# Single-residue variants of a nanobody designed against endoribonuclease L-PSP

Target, endoribonuclease L-PSP from Pseudomonadota: MSIKRFNSNSRLSGAVTFGELVFLSGQVPGDSRDAAGQTAEVLAKIDGLLAEAGSDKDHLLSATIYLSDIGRDFAAMNEVWSQWLSPDMAPTRTTLQAQLARPEVLVEITVIATRR

Starting nanobody binder, numbered sequentially along its chain: EVQLVESGGGVVQPGGSLRLSCAASGFTIDNYIMSWVRQAPGKGPEWVSYIAGTIGLTRYADSVKGRFTISRDNSKNTLYLQMNSLRPEDTALYYCAKPKSFGNPFDFDLSSQGTLVTVSS

Predicted structure:
């Protein structure tokens, strides 16, 4: 079995494959100021990393969603998440509150997928 | 290999309109944040607009909001910029851009030729 690494630097890889499994580092948003915009930017980054690794959002197995303020932002995040998914293709999901790396970061998402 | 080819530039009077196209090959544009960036004579690159990922979220620089519209046709793998109410300040070489890396979608690659837009009376 081989490990392949994509989008790497000295501290992490954006994606790693091991056999049929695809693991992504947690993705953080760009410049959007609200949870809906940040979620869309995070999901766009996930789209690109999955494609590079030979996968896509229809091959998700598991997702973990971190919100800096779950009470404020769960509904807005969840609406964008639901819009992004294809029908009947939802992965397992955990959503929780956590202190994220910078105060302006409202959402971070990591996923595990299978290759196409 | 990744290629981006812009077209649709030209000379137009103030208040006019142009539609720019960017044909992409070597990757599927709806998997990425795709941007329009412009560079006026003697100035650095200025981000104009993006359309993001399979969800298709759009954002615009304040200088173009209400006048420019980004869109794409995924079946043609082509990005568009509709530019209305053009001003002399919009004169620039316009590029479409793909992120250099997935960790920084706003760190874009401007290796293409671009398309020149000149707004003058």
């Amino acid at each position: 079995m081989s490990i392949k690494r994509f989008n790497s630097n000295s501290r992490l890889s954006g994606a790693v494959t091991f056999g049929e499994l695809v693991f992504l580092s947690g993705q953080v948003p760009g410049d959007s100021r609200d949870a809906a915009g940040q979620t869309a930017e995070v999901l766009a980054k996930i789209d690109g990393l999955l494609a590079e690794a030979g996968s896509d959002k229809d091959h998700l197995l598991s997702a973990t969603i971190y919100l800096s303020d779950i009470g404020r932002d769960f509904a807005a995040m969840n609406e964008v998440w639901s819009q992004w998914l294809s029908p009947d293709m939802a992965p397992t999901r955990t959503t929780l509150q956590a202190q994220l790396a910078r105060p302006e970061v409202l959402v971070e998402i990591t996923v595990i997928a299978t290759r196409r | 290999e990744v290629q981006l080819v812009e077209s649709g530039g030209g000379v137009v009077q103030p208040g006019g309109s142009l539609r720019l196209s960017c044909a992409a090959s070597g990757f599927t544009i709806d998997n990425y944040i795709m941007s329009w960036v412009r560079q006026a004579p003697g100035k650095g690159p200025e981000w104009v607009s993006y359309i993001a990922g399979t969800i298709g979220l759009t954002r615009y620089a304040d200088s173009v909001k209400g006048r420019f519209t980004i869109s794409r046709d995924n079946s043609k793998n082509t990005l568009y910029l509709q530019m209305n109410s053009l001003r002399p300040e919009d004169t620039a070489l316009y590029y479409c851009a793909k992120p250099k890396s997935f960790g920084n979608p706003f760190d874009f690659d401007l290796s293409s030729q671009g398309t020149l837009v000149t707004v003058s009376s």

All structures and binding effects described here are computed predictions, not measurements.

(1) Ile33→Arg in the binder: probable impairment of binding. In the starting design, Ile33 rests against Ala44 on a target helix, whereas the arginine variant cannot be placed reliably on the target. A long, charged side chain is probably a poor match for this small nonpolar contact.

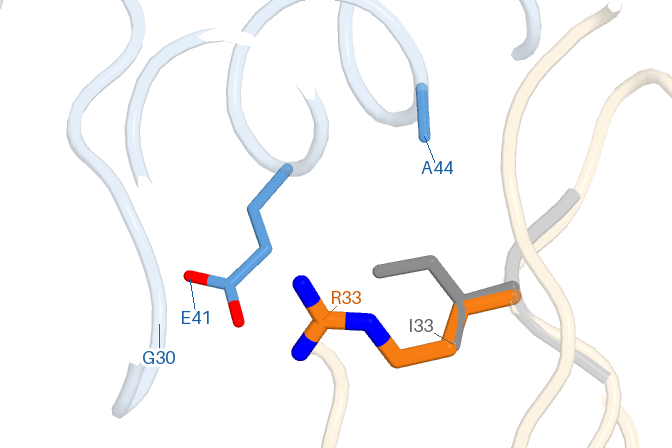
Ile33→Arg laid onto the starting pose near target Gly30, Glu41 and Ala44, with the old side chain gray, the new one orange and target residues blue. These views use one predicted model apiece and draw its polar contacts as dashes; the description keeps to bonds found in a majority of the models.

(2) The binder bearing Ala52→Phe is predicted to stick to the target less well than the parent sequence (the best design so far, here still the start). Ala52 only grazes target Ala44, and with phenylalanine the binding geometry is uncertain. There may be too little room for a ring.

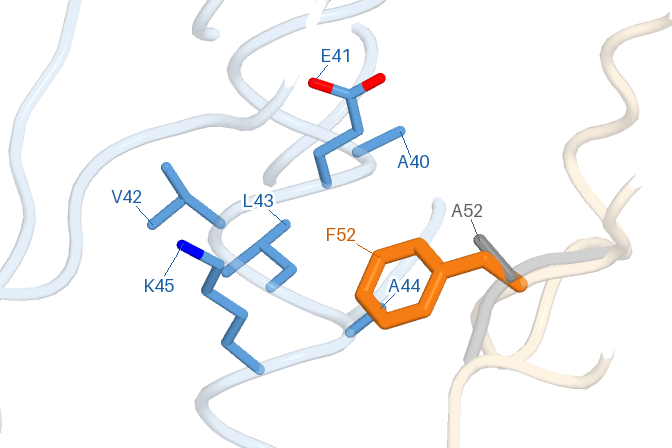
Ala52→Phe laid onto the parent pose, with target residues Ala40 through Lys45.

(3) Following Arg59→Ile, the modelled complex shows impaired binding. Arg59 forms a salt bridge with target Glu41 and both touches and hydrogen-bonds to target Ser32. Isoleucine offers neither a charge nor a side-chain hydrogen bond, which may be why no dependable arrangement emerges.

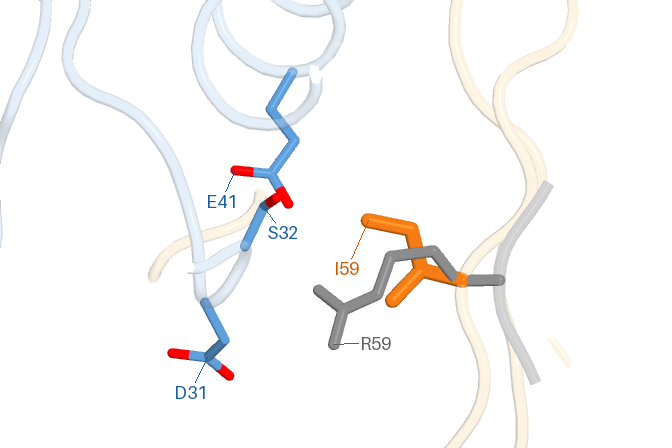
Arg59→Ile with target Asp31, Ser32 and Glu41.

(4) If we introduce Phe102→Pro, we expect much tighter binding. Phe102 lies against target Asn7, Gly48, Leu49 and Glu52. Proline keeps the helix contacts but leaves Asn7, which now hydrogen-bonds to binder Ser101. Its compact ring restricts the backbone and may hold the loop in a shape that suits this surface. This variant becomes the parent sequence.

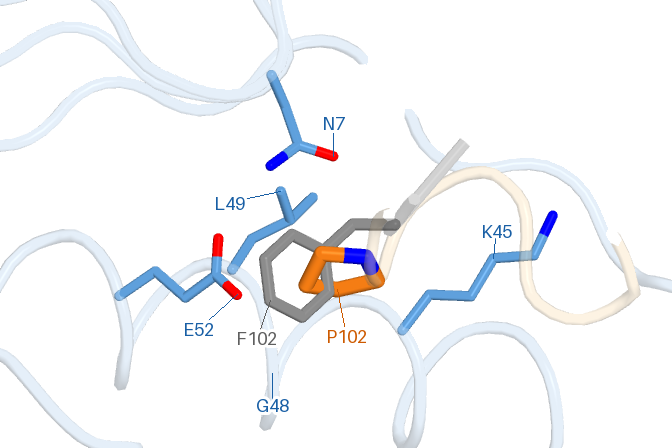
Phe102→Pro with target Asn7, Lys45, Gly48, Leu49 and Glu52.

(5) Tyr32→Gly: probable large impairment of binding. Tyr32 covers target Gly48 and Glu52, and without its ring the binder has no well-defined placement. Because Gly48 lacks a side chain, it likely leaves a flat patch on the helix that suits an aromatic partner.

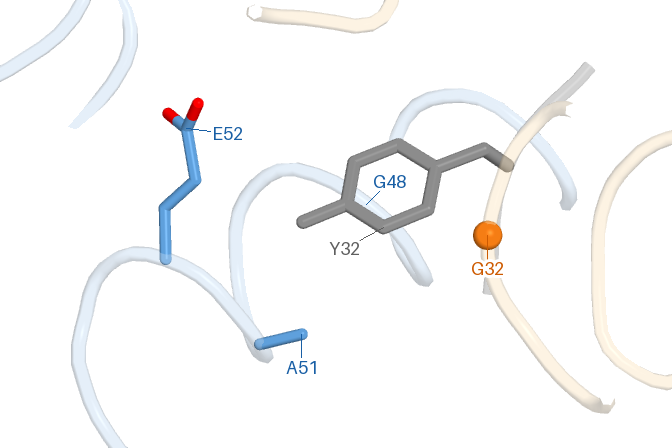
Tyr32→Gly with target Gly48, Ala51 and Glu52.

(6) The binder bearing Pro102→Asp is predicted to hold the target less well than the parent sequence. Proline's contacts with target Gly48, Leu49 and Glu52 disappear, and aspartate finds no lasting partner, perhaps because Glu52 repels it. Binder Ser101 loses its hydrogen bond to target Asn7, and binder Pro105 shifts from target Lys45 to Gly30. New contacts from binder Ile33 and Phe106 to target Glu41 and Asp31, respectively, apparently do not compensate.

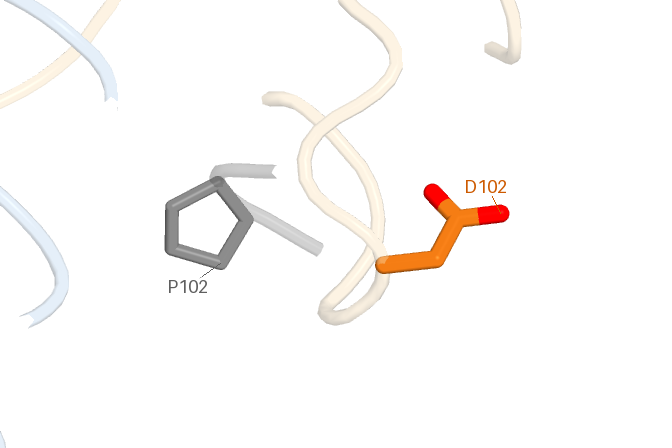
Pro102→Asp, with the parent binder laid onto the variant's pose.

(7) Following Pro102→Leu, the computed complex shows weaker binding. Leucine still meets target Gly48 and Leu49 but not Glu52, and the bond from binder Ser101 to target Asn7 is lost. The binder does gain a Gly103 backbone hydrogen bond to target Lys45 and a Phe106 contact with target Asp31. Nonpolar character alone seems insufficient to replace proline.

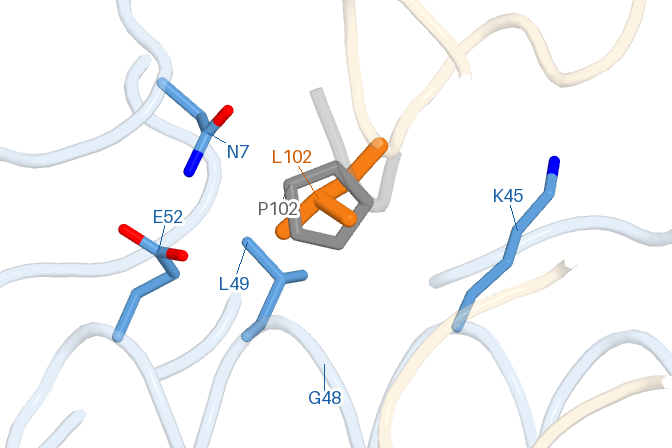
Pro102→Leu with target Asn7, Lys45, Gly48, Leu49 and Glu52.

(8) If we introduce Leu57→Tyr, the prediction is tighter binding. In the parent sequence, Leu57 touches only target Ala40. Tyrosine keeps that contact, extends to target Gly37 and hydrogen-bonds to Ser32 in a target loop. A flat ring tipped with a hydroxyl appears well suited to spanning helix and loop. The edit is carried forward with Pro102.

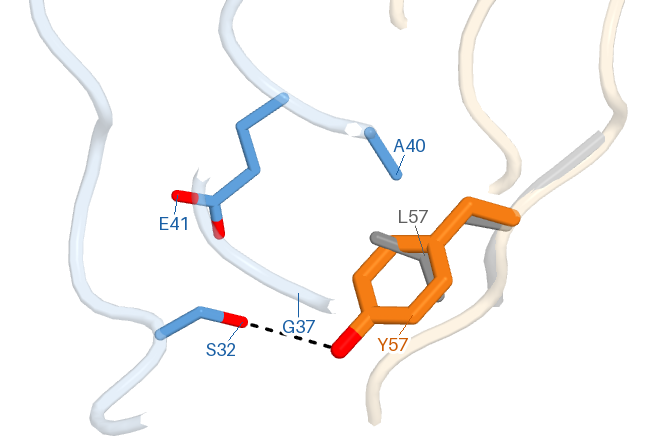
Leu57→Tyr with target Ser32, Gly37, Ala40 and Glu41.

(9) Lys98→Glu: probable large impairment of binding. Lys98 forms a salt bridge with target Glu52, while the glutamate variant yields no trustworthy complex. Reversing the charge presumably turns an attraction into a repulsion.

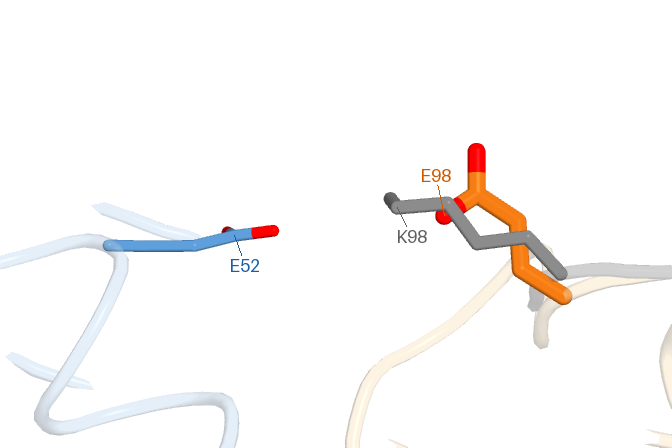
Lys98→Glu laid onto the parent pose, with target Glu52.

(10) The binder bearing Ala52→Gly is expected to stick to the target far less well than the parent sequence. Both residues merely brush target Ala44, although binder Tyr32 loses its contact with target Gly48. The contacts do not readily explain so large an effect. Since phenylalanine also fares poorly here, alanine may support the local fold without crowding it.

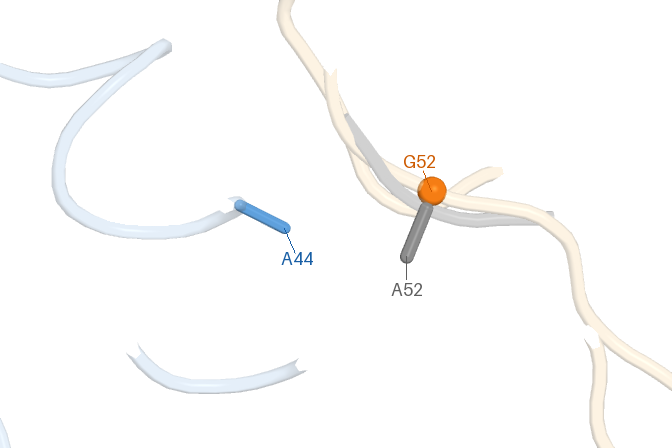
Ala52→Gly with target Ala44.

(11) Following Tyr57→Ile, the modelled complex shows greatly impaired binding. Isoleucine retains the contact with target Ala40 but gives up target Gly37 and the hydrogen bond to target Ser32. This mirrors variant 8 and suggests that aliphatic side chains lack the reach and polar tip useful here.

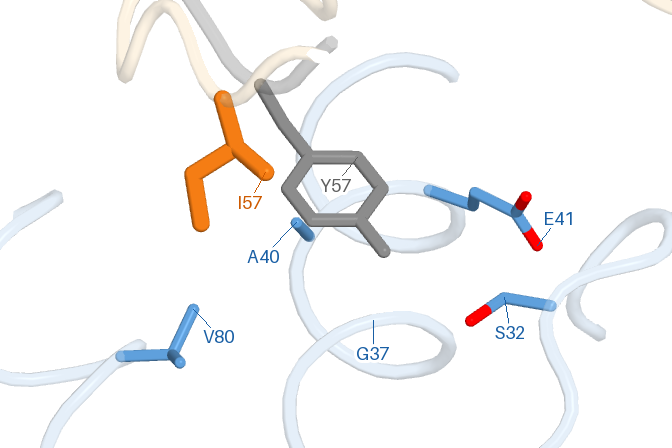
Tyr57→Ile with target Ser32, Gly37, Ala40, Glu41 and Val80.

(12) If we introduce Arg59→Tyr, we expect much looser binding. Tyrosine sits against target Asp31 and Ser32, as arginine does in the parent sequence, but cannot form the salt bridge with target Glu41. Because the packing survives, the missing positive charge is the likely cause.

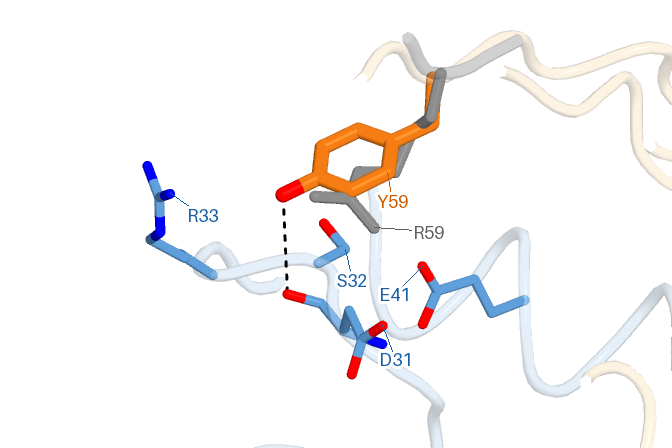
Arg59→Tyr with target Asp31, Ser32, Arg33 and Glu41.

(13) Pro102→Gln: probable impairment of binding. Glutamine touches target Gly48, Leu49 and Glu52 just as proline does, so the contacts do not account for the difference. The result is consistent with proline contributing through backbone rigidity.

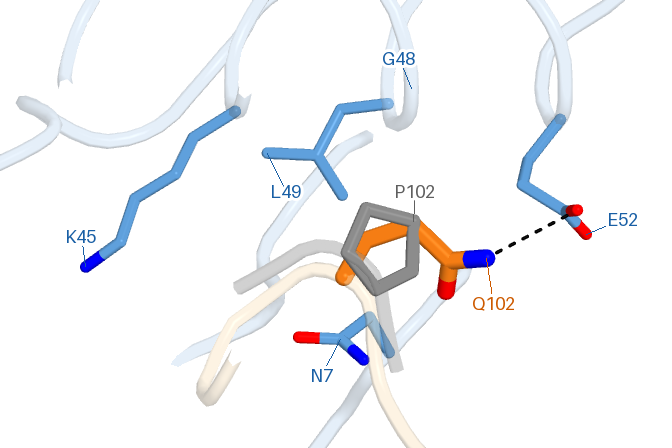
Pro102→Gln with target Asn7, Lys45, Gly48, Leu49 and Glu52.

(14) The binder bearing Gly103→Gln is predicted to stick to the target better than the parent sequence. Gly103 offers only a backbone hydrogen bond to target Lys45. Glutamine preserves it, settles against target Gly14 and Leu49, and hydrogen-bonds to target Gln27 and the backbone of target Asn7. Its amide appears to reach polar groups that glycine leaves unused. Gln103 joins Tyr57 and Pro102 in the parent sequence.

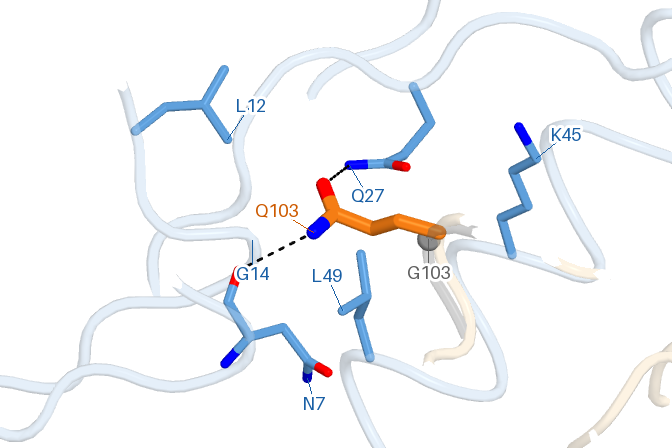
Gly103→Gln with target Asn7, Leu12, Gly14, Gln27, Lys45 and Leu49.

(15) Following Pro102→Asn, the computed complex shows much weaker binding. Asparagine leaves proline's site on target Gly48, Leu49 and Glu52 for target Ala44 and Lys45, hydrogen-bonding to the Ala44 backbone. Binder Tyr57 and Gln103 gain packing against target Glu41 and Lys45, respectively. However, binder Tyr32 loses its contact with target Gly48 and its hydrogen bond to target Glu52, and binder Tyr50 no longer packs against Glu41. The new bond seems to come at the expense of the surrounding interface.

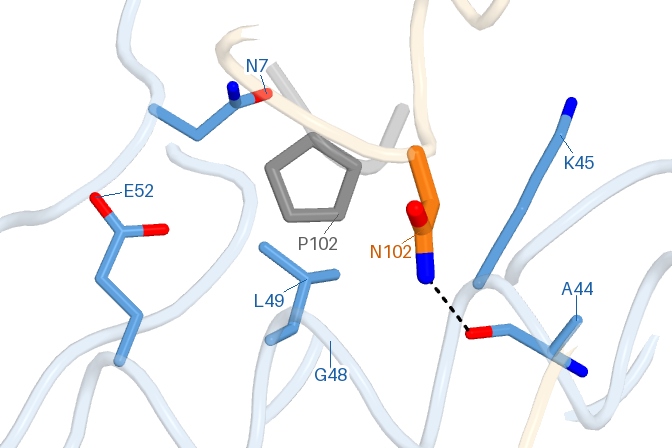
Pro102→Asn with target Asn7, Ala44, Lys45, Gly48, Leu49 and Glu52.

(16) If we introduce Asn31→Gly, the prediction is much looser binding. The backbone-to-backbone hydrogen bond with target Gly48 persists, but the contact with target Ala51 does not. Binder Tyr32 and Ile55 also part from target Gly48 and Val80, respectively. Glycine's flexibility may unsettle the binder's seating beyond the edited position.

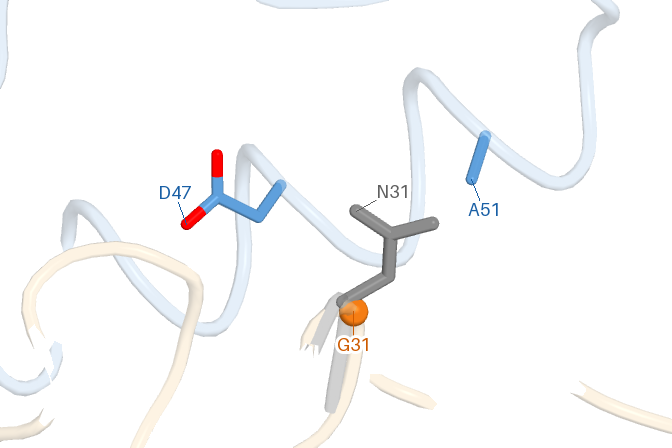
Asn31→Gly with target Asp47 and Ala51.

(17) Arg59→His: probable impairment of binding. Histidine maintains neither arginine's contacts with target Asp31 and Ser32 nor its salt bridge with target Glu41. It is shorter and mostly uncharged at neutral pH. Together with the isoleucine and tyrosine variants, this points to a need for a long, positive side chain.

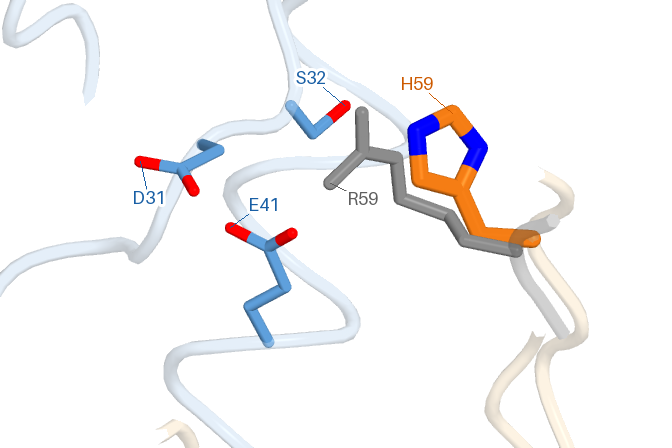
Arg59→His with target Asp31, Ser32 and Glu41.

(18) The binder bearing Tyr32→Val is expected to hold the target far less well than the parent sequence. Tyr32 lies over target Gly48 and Glu52 and hydrogen-bonds to the latter, whereas valine makes no persistent contact. Binder Asn31, Ile33 and Ile55 separate from target Ala51, Ala44 and Val80, respectively. Meanwhile, binder Pro102 picks up target Gly30 and Lys45, and binder Gln103 hydrogen-bonds to the backbone of target Pro29. As with glycine at this position, removing the ring appears to unseat the binder.

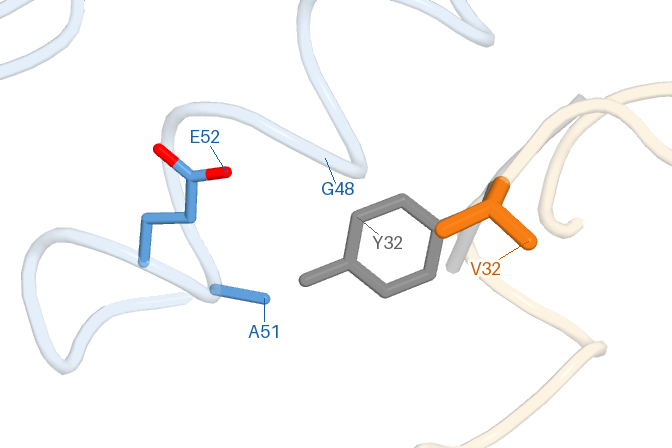
Tyr32→Val with target Gly48, Ala51 and Glu52.

(19) Following Gly53→Arg, predicted binding is greatly impaired. Gly53 makes only glancing contact with target Ala44 and Asp47, and the arginine variant has no reliable bound orientation. A bulky side chain probably cannot fit so close to the helix, even with an acidic residue nearby. The parent sequence is retained.

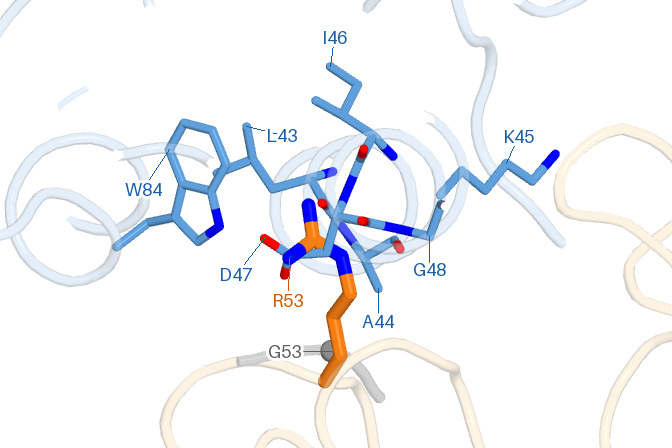
Gly53→Arg laid onto the parent pose, with target Leu43 through Gly48 and Trp84.

The best design overall is variant 14, which carries Leu57→Tyr, Phe102→Pro and Gly103→Gln. It is predicted to bind far better than the starting nanobody, and its interface is modelled with confidence.

Final sequence: EVQLVESGGGVVQPGGSLRLSCAASGFTIDNYIMSWVRQAPGKGPEWVSYIAGTIGYTRYADSVKGRFTISRDNSKNTLYLQMNSLRPEDTALYYCAKPKSPQNPFDFDLSSQGTLVTVSS

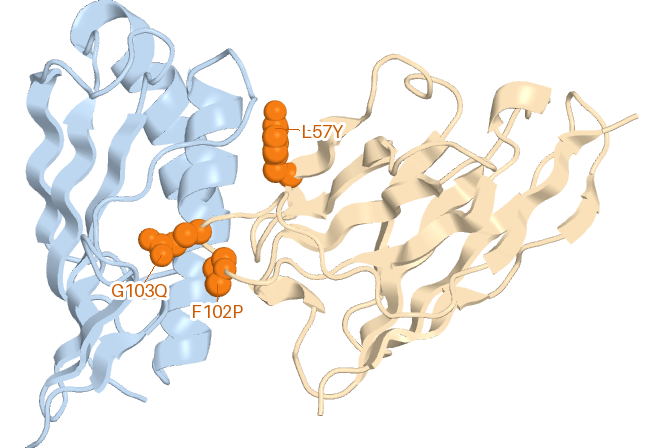
The whole final complex, with the target pale blue, the binder pale orange and the side chains that differ from the start as orange spheres.

The predictions favor a binder that fits closely along the target helix from Gly37 to Glu52 and complements its acidic residues. Binder Arg59 and Lys98 supply positive charges for target Glu41 and Glu52. Tyrosines at binder positions 32 and 57 cover target Gly48 and Gly37 while hydrogen-bonding nearby, and binder Asn31 and Ile33 rest on target Ala51 and Ala44. Rigid proline is preferred at binder position 102 over every alternative tried, with glutamine at 103 reaching target Asn7 and Gln27. Binder Tyr50 and Thr54 add hydrogen bonds, and binder Ile55 and Pro105 add packing, although no variant tests these positions.

The predictions disfavor losing the positive charge at binder position 59 or reversing it at 98, placing arginine at 33, and replacing Tyr32 or Tyr57 with a smaller, nonaromatic residue. They also disfavor bulky side chains at binder positions 52 and 53, and glycine in place of Asn31 or Ala52.